Side-chain replacements in a minibinder against a chitin-binding type-2 domain-containing protein

The target is a chitin-binding type-2 domain-containing protein from Pancrustacea.

Target sequence: MESTSWTIALSAVVALLYVHWAASQGALEYPTYNEVPQGLMFSCSSRPPGYYADPQAQCQVWHWCLPSGAMYSFLCPNGTVFNQAVRVCDWWFNVDCPSSPDRYNVNDDLYRDAKGNYI

Starting binder sequence: DKKEIKKILKPEIKELKKELKKYKKEGGTVESFAEAVLSGEIKIKNPEIRFMLYIILDLIEEEEKN

Modelled complex:
Amino acid sequence: MESTSWTIALSAVVALLYVHWAASQGALEYPTYNEVPQGLMFSCSSRPPGYYADPQAQCQVWHWCLPSGAMYSFLCPNGTVFNQAVRVCDWWFNVDCPSSPDRYNVNDDLYRDAKGNYI
Amino acid sequence: DKKEIKKILKPEIKELKKELKKYKKEGGTVESFAEAVLSGEIKIKNPEIRFMLYIILDLIEEEEKN
């Protein structure tokens, strides 16, 4: 007794439903950007050089502030956001994005000479 | 921006490339290397390498394809 086309079709449907279900548990439940969005208000002005999560972009964007004042902006991979405390991208469910500005001071240890002076 | 970032990070790219080649000679993968650097298992003195790890690894991979 062989119903190969039915069993193959059913398995394919189950696999597709699982992929949809798995995706909805991560990337699809959290907004994702394909590029750094326009209109972000973050500025390196009046901030020490360092790495900064952007809460306006749900921490999917982070900014690199150089000692020169130049800024470069990056996206975390889909499903991840910038974890300010450790300054790397992490799964969105591990990160409290709105509190990221409370952790910006982790950058105080960067861009210093051996005596602790800013370079 | 990618060309300028490569210029700014040239020393960091050179350092990480050296460490990655060493790690691969020991039988490691790029993925396990990245995990070891982030966990602190592999010590990298320059903190910018750790924070920019995936950016630098992407730049290294791109250079190897050219």

All structures and binding outcomes described here are computational predictions, not measurements.

1. The first candidate changes the binder's glutamate 4 to phenylalanine, glutamate 48 to isoleucine and phenylalanine 51 to aspartate. It ranks far lower than the starting design. Originally, Glu4 lies against the target's Tyr72, Glu48 hydrogen-bonds to its Tyr111, and Phe51 rests on its Tyr51 and Arg87. The new contacts cannot be read reliably, but isoleucine cannot make that hydrogen bond, and aspartate may be costly to bury beside a ring.

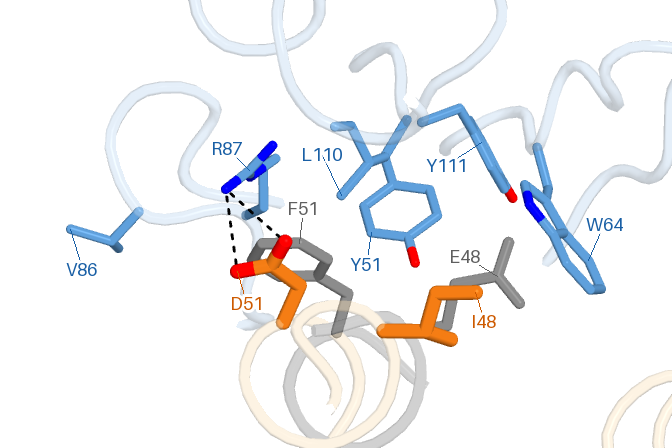
Binder phenylalanine 51 to aspartate and glutamate 48 to isoleucine near target Tyr51, Arg87 and Tyr111, with old side chains gray, new ones orange and target residues blue. The close-ups each come from a single predicted structure, whose polar contacts are dashed; the text follows the consensus of the predictions, so the two can differ.

2. Proline 47 to leucine, glutamate 48 to isoleucine and phenylalanine 51 to methionine, all in the binder's third helix, give a much poorer predicted binder. Pro47 has no stable contact to lose, though proline can help start a helix. Position 51 stays hydrophobic this time, but the bond to target Tyr111 is again forfeited. With the placement uncertain, no single cause stands out.

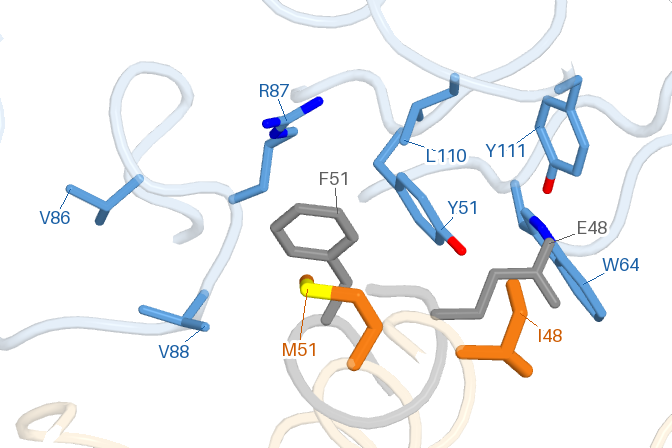
Phenylalanine 51 to methionine and glutamate 48 to isoleucine, overlaid on the earlier pose near target Tyr51, Arg87 and Tyr111.

3. With phenylalanine 51 to asparagine and methionine 52 to lysine, predicted affinity is about unchanged. Asn51 trades the ring's packing for contact with the target's Trp62 and Val88 and a hydrogen bond to its Arg87 backbone. Lys52 keeps methionine's contacts with target Tyr51, Trp62, Trp64 and Phe74, and adds a hydrogen bond to that tyrosine. Losses may offset these gains: binder Asp1 and Ile8 leave Tyr72, and Glu48 loses its bond to Tyr111. The starting design remains the best so far.

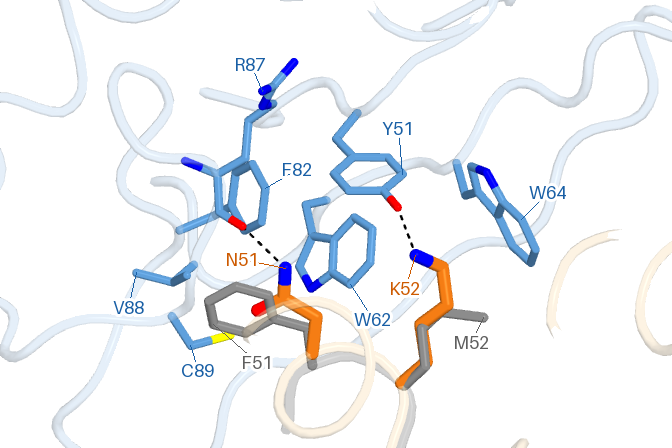
Phenylalanine 51 to asparagine and methionine 52 to lysine near target Tyr51, Trp62, Trp64 and Arg87, with the old binder overlaid on the new pose.

4. Pairing methionine 52 to lysine with tyrosine 54 to phenylalanine is predicted to weaken binding. Met52 sits among the target's aromatic rings, while Tyr54 has no consistent partner. The candidate has no dependable pose, so the contacts leave the decline unexplained. Lysine's charge may be harder to accommodate while the binder's Phe51 remains next door.

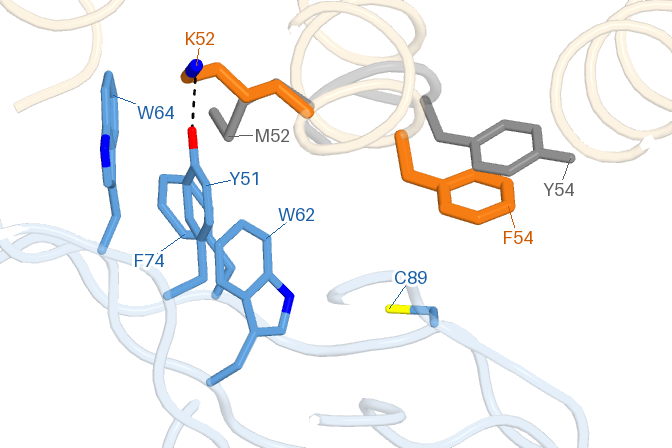
Methionine 52 to lysine and tyrosine 54 to phenylalanine beside target Tyr51, Trp62, Trp64, Phe74 and Cys89.

5. The modelled interaction gets weaker with aspartate 1 to asparagine, isoleucine 8 to leucine and arginine 50 to leucine. In the starting design, Asp1 touches the target's Tyr72, Ile8 fits against its Trp64, Leu66 and Tyr72, and Arg50 hydrogen-bonds to its Val86 backbone. The new arrangement is unresolved, but Leu50 has no side-chain donor for that bond, and Leu8 branches differently from isoleucine.

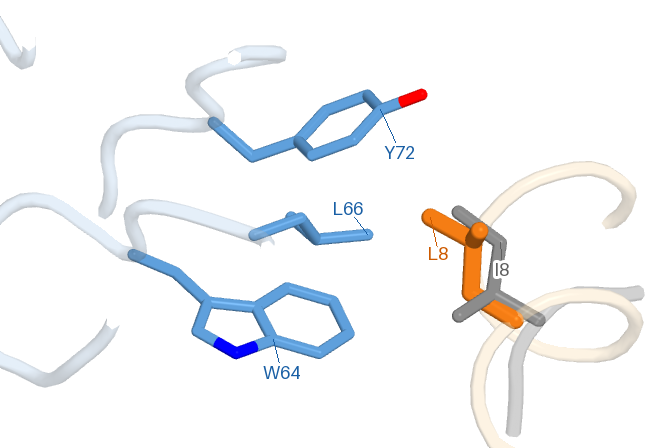
Isoleucine 8 to leucine, superimposed on the earlier pose beside target Trp64, Leu66 and Tyr72.

6. Two replacements in the first helix, glutamate 4 to isoleucine and isoleucine 8 to alanine, make the predicted affinity much lower. Both original residues lean on target Tyr72, and the model cannot place the candidate with confidence. Alanine is probably too short to cover the patch that Ile8 shares with Trp64 and Leu66, although position 4 may also contribute.

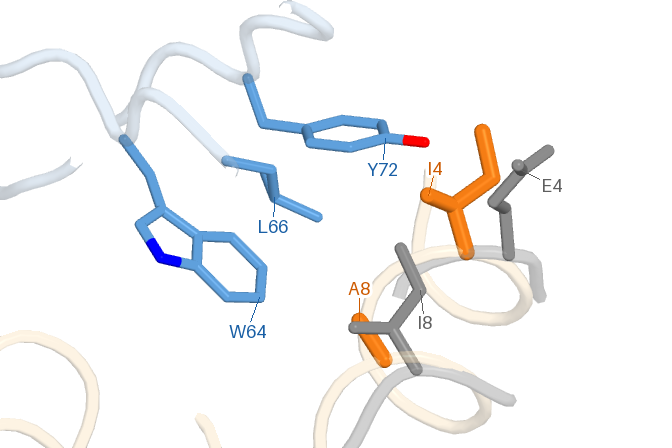
Isoleucine 8 to alanine and glutamate 4 to isoleucine, set on the earlier pose near target Trp64, Leu66 and Tyr72.

7. A candidate with isoleucine 8 to leucine, glutamate 48 to glutamine and isoleucine 55 to leucine ranks lower. The original residues meet the target around Trp64, Tyr111 and Phe74, respectively, and where their replacements sit is unclear. Each change is chemically mild, which suggests that exact branching or the glutamate's charge matters at one or more of these sites.

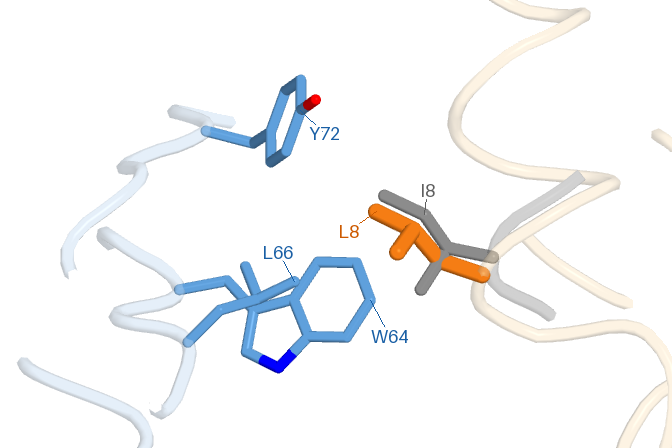
Isoleucine 8 to leucine against target Trp64, Leu66 and Tyr72, shown on the earlier pose.

8. Changing glutamate 4 to tyrosine, leucine 38 to isoleucine and phenylalanine 51 to asparagine is predicted to weaken binding greatly. Leu38, in the second helix, only grazes target Val88 beforehand, and no trustworthy contacts emerge afterwards. Asn51 is tolerated in candidate 3, so the cause may be its lack of a neighbouring Lys52, the ring introduced where Glu4 meets target Tyr72, or the altered branching at position 38.

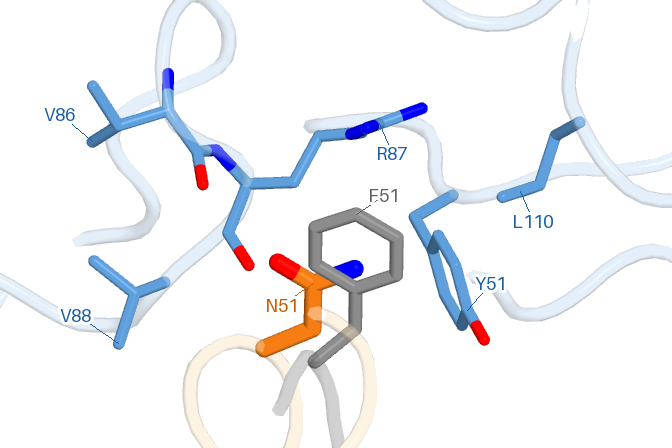
Phenylalanine 51 to asparagine near target Tyr51, Val86, Arg87 and Val88.

9. Phenylalanine 51 to asparagine, methionine 52 to lysine and tyrosine 54 to phenylalanine together yield a much better predicted binder. Asn51 keeps contact with the target's Tyr51 and hydrogen-bonds to its Arg87 backbone. Lys52 bonds to that tyrosine and lies against it, Trp62 and Trp64, though no longer Phe74. Phe54 reaches target Pro77 and Cys89, a nonpolar surface that tyrosine did not hold. Elsewhere, binder Leu38 and Arg50 settle on Val88 and Glu48 on Tyr51, while Ile8 loses Leu66.

Comparison with candidate 3 shows that removing the hydroxyl at position 54 is decisive once the other two replacements are present. Comparison with candidate 4 shows the same for Asn51. The replacements appear to work cooperatively, and all three are carried forward as the best design so far.

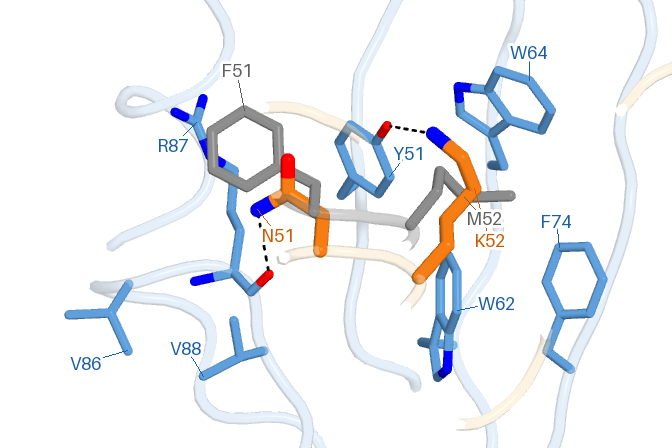
Phenylalanine 51 to asparagine and methionine 52 to lysine among target Tyr51, Trp62, Trp64 and Arg87.

10. Glutamate 48 to tyrosine, lysine 52 to arginine and phenylalanine 54 to methionine leave the candidate ranked far below this new best design. There, Glu48 hydrogen-bonds to the target's Tyr51 and Tyr111, and Lys52 also bonds to Tyr51. No reliable pose shows what survives. Bulkier side chains could crowd this polar network, and flexible methionine may cover Pro77 less well than a ring.

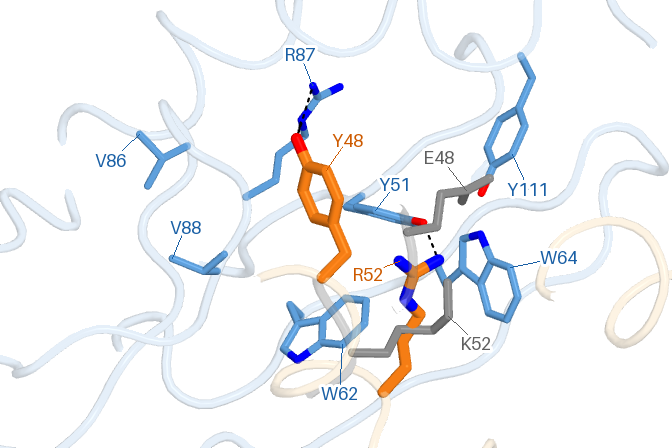
Lysine 52 to arginine and glutamate 48 to tyrosine near target Tyr51, Trp62, Trp64 and Tyr111.

11. When glutamate 4 and leucine 9 each change to tyrosine, the modelled interaction gets much weaker. The original side chains rest on target Tyr72 and Trp64, respectively, but the new ones cannot be located with any certainty. An aromatic surface does not necessarily welcome more rings, which may here be too large to let the first helix lie close.

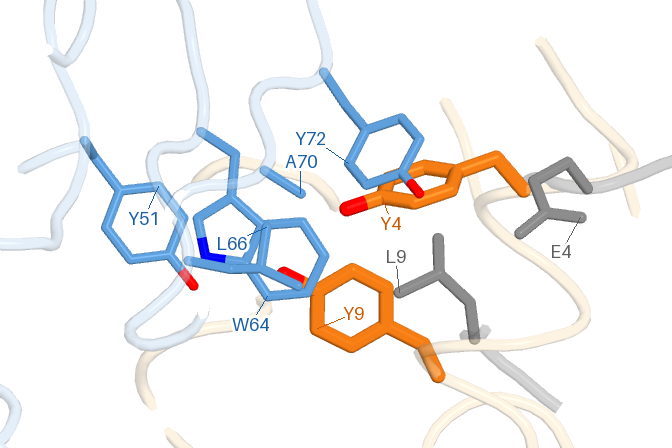
Glutamate 4 to tyrosine and leucine 9 to tyrosine, overlaid on the earlier pose near target Trp64, Leu66 and Tyr72.

12. Predicted affinity is far lower after glutamate 48 to arginine, asparagine 51 to glutamine and phenylalanine 54 to isoleucine. The binding geometry becomes uncertain, leaving only chemical inference. Arginine reverses the charge beside the target's Tyr51 and Tyr111, glutamine may overshoot its Arg87 backbone, and isoleucine may fall short of its Pro77 and Cys89.

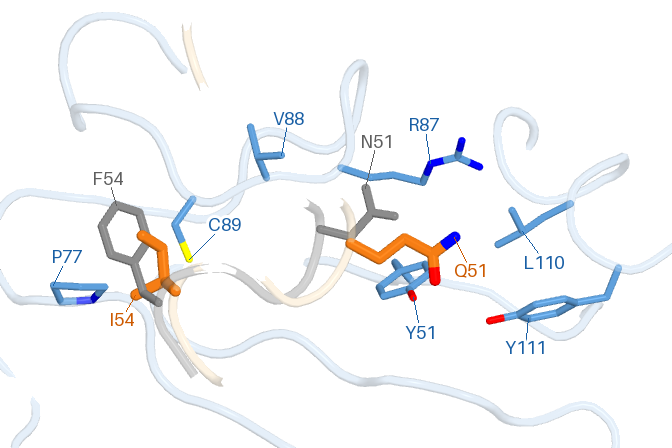
Asparagine 51 to glutamine and phenylalanine 54 to isoleucine, placed on the earlier pose near target Tyr51, Pro77, Arg87 and Cys89.

13. The combination of glutamate 4 to leucine, isoleucine 8 to glycine and asparagine 51 to threonine ranks much lower. Thr51 retains the bond to the target's Arg87 backbone and contact with its Tyr51. However, Leu4 only brushes Tyr72, and Gly8 gives up Trp64 and Tyr72. Binder Leu9 also leaves Trp64, Leu38 leaves Val88, and Glu48 loses its bond to Tyr111, though Ile55 gains Trp62. Much of the loss plausibly comes from the first helix, where glycine removes packing and may loosen the backbone.

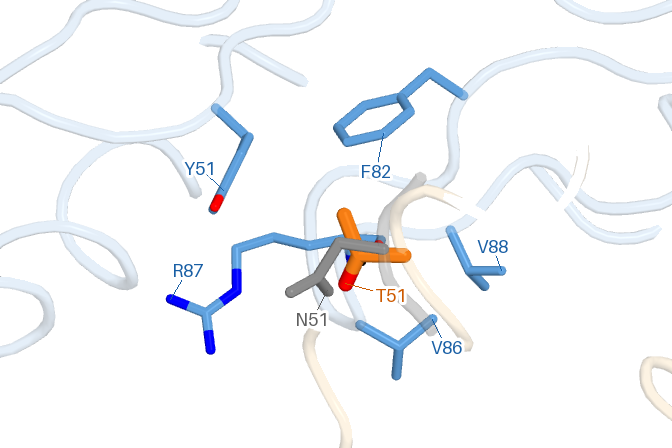
Asparagine 51 to threonine beside target Tyr51, Phe82, Arg87 and Val88.

14. Glutamate 4 to histidine with arginine 50 to tyrosine makes a far poorer predicted binder. In the best design so far, these positions lie on target Tyr72 and Val88, whereas the candidate finds no convincing pose. Both replacements exchange a flexible, charged chain for a rigid ring, which may adapt less readily to these surfaces.

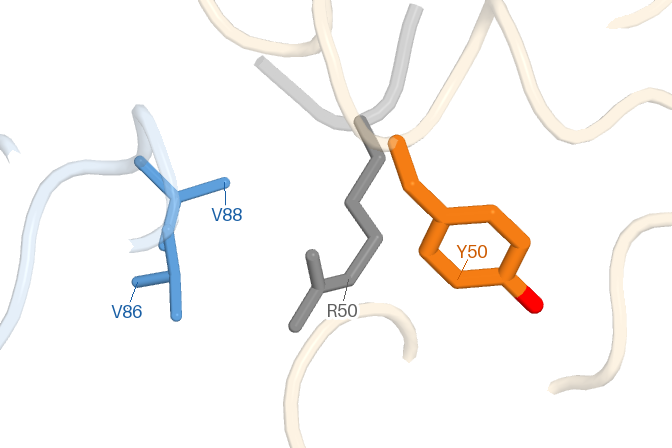
Arginine 50 to tyrosine next to target Val86 and Val88.

15. Returning lysine 52 to methionine while changing phenylalanine 54 to isoleucine is predicted to weaken binding sharply. The new contacts are undetermined. Methionine can pack among the target's rings, as in the starting design, but cannot reproduce lysine's bond to target Tyr51. Isoleucine also removes the ring from Pro77 and Cys89, so the value of lysine alone remains unsettled.

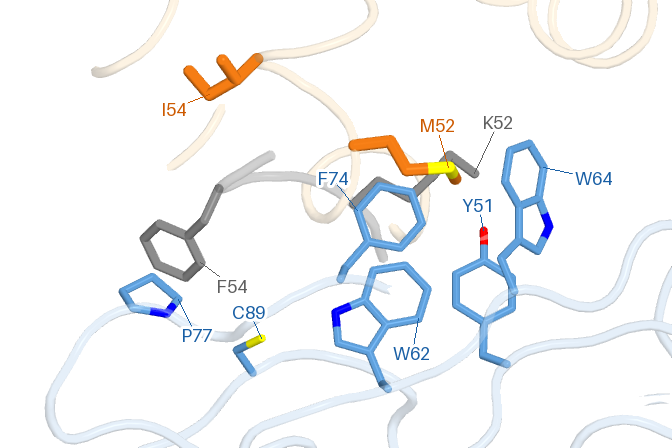
Lysine 52 to methionine and phenylalanine 54 to isoleucine near target Tyr51, Trp62, Trp64, Pro77 and Cys89.

16. With leucine 9 to alanine, glutamate 48 to proline and phenylalanine 54 to arginine, the modelled interaction is far weaker. The model offers no firm placement, and each replacement could do harm. Alanine shortens the reach to the target's Trp64, proline cannot keep the bonds to its Tyr51 and Tyr111, and arginine brings charge to the nonpolar Pro77 and Cys89.

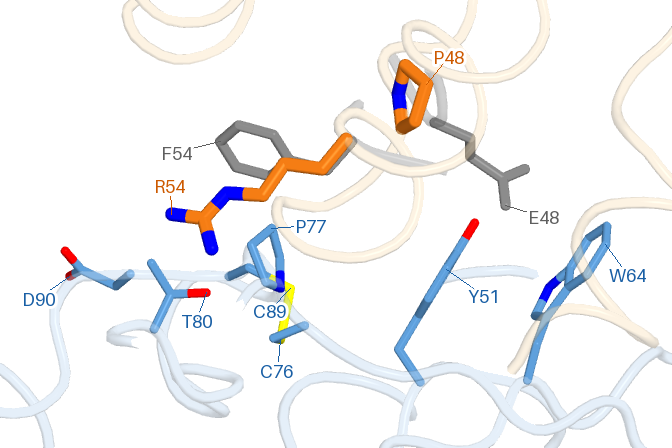
Glutamate 48 to proline and phenylalanine 54 to arginine, superimposed on the earlier pose near target Tyr51, Pro77 and Cys89.

17. Changing glutamate 48 to arginine and arginine 50 to tyrosine lowers predicted affinity greatly. Glu48's bonds to the two target tyrosines and Arg50's contact with Val88 give way to an ill-defined interface. Glutamate accepts hydrogen bonds from hydroxyl groups, a role arginine is ill suited to fill. Both replacements appear in earlier low-ranking candidates, but neither is tested alone.

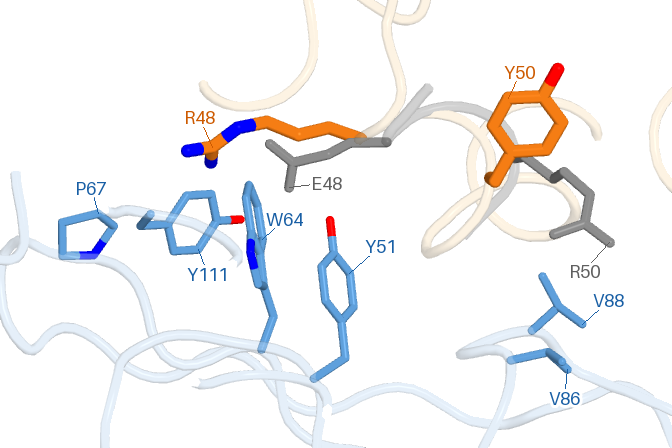
Glutamate 48 to arginine and arginine 50 to tyrosine, shown on the earlier pose near target Tyr51, Val88 and Tyr111.

18. Isoleucine 55 to alanine and leucine 59 to methionine are together predicted to strengthen binding. Despite its size, Ala55 still contacts target Phe74, and Met59 lightly touches the same ring, where leucine had no lasting contact. In the first helix, Ile5 gains target Trp64 and Ile8 regains Leu66. Less bulk at position 55 may let the binder seat more closely, although the two effects cannot be separated. Both replacements join the best design so far.

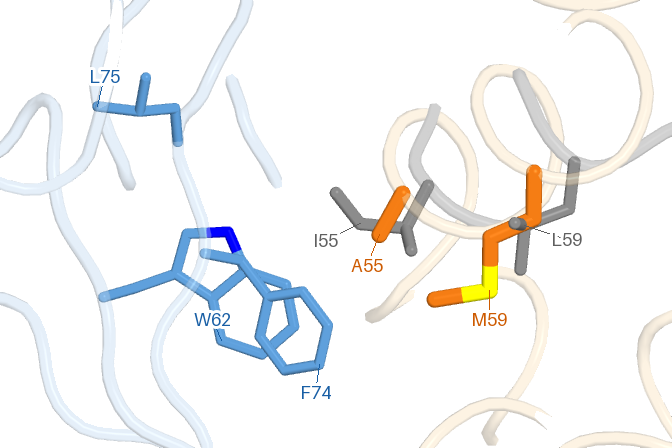
Isoleucine 55 to alanine and leucine 59 to methionine near target Trp62, Phe74 and Leu75.

19. A candidate carrying leucine 9 to serine and glutamate 48 to glutamine ranks far lower than that design. Its pose is too uncertain to interpret. Small, polar serine is probably a poor substitute for leucine against the target's Trp64, and neutral glutamine may bond less strongly than glutamate to its Tyr51 and Tyr111.

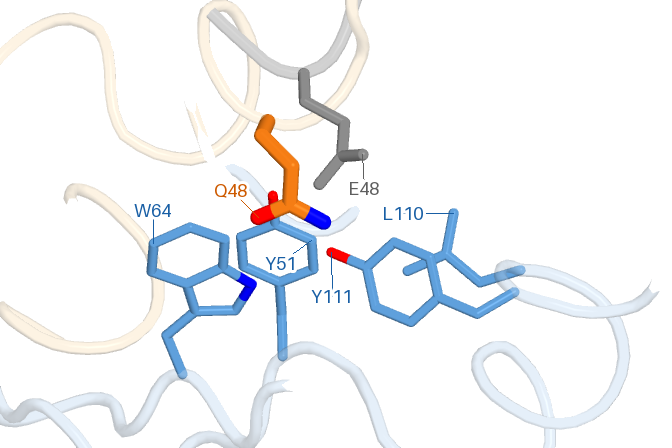
Glutamate 48 to glutamine, overlaid on the earlier pose near target Tyr51, Trp64 and Tyr111.

The best design overall is candidate 18, which ranks far higher than the start and has a confidently predicted interface. It carries phenylalanine 51 to asparagine, methionine 52 to lysine, tyrosine 54 to phenylalanine, isoleucine 55 to alanine and leucine 59 to methionine.

Final binder sequence: DKKEIKKILKPEIKELKKELKKYKKEGGTVESFAEAVLSGEIKIKNPEIRNKLFAILDMIEEEEKN

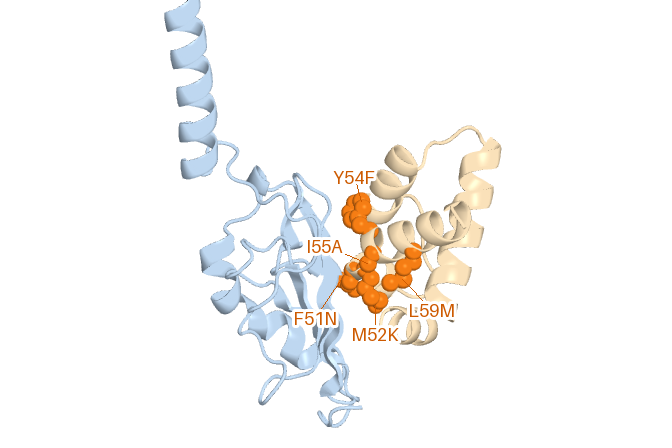
The whole final complex, with the target pale blue, the binder pale orange and side chains that differ from the start as orange spheres.

Against this target, the predictions favor aliphatic packing from the binder's first helix and well-placed polar groups from its third. Binder Ile5, Ile8 and Leu9 cover the target strand surface formed by Trp64, Leu66, Tyr72 and Phe74, with Glu4 alongside Tyr72. Position 48 favors glutamate, bonding to the target's Tyr51 and Tyr111. Position 51 suits a short polar side chain that reaches the Arg87 backbone, and position 52 a lysine that lies along the tryptophans and bonds to Tyr51. These last two pay off in combination with phenylalanine at 54, against Pro77 and Cys89. Alanine at 55, paired with methionine at 59, is favored near Phe74, while Leu38 and Arg50 cover Val88.

The predictions discourage shrinking binder positions 8 or 9, putting rings or hydrophobic residues at 4 or 50, replacing Glu48, and giving up the ring at 54. Because these replacements always come with others, the cautions apply most firmly to the combinations tried.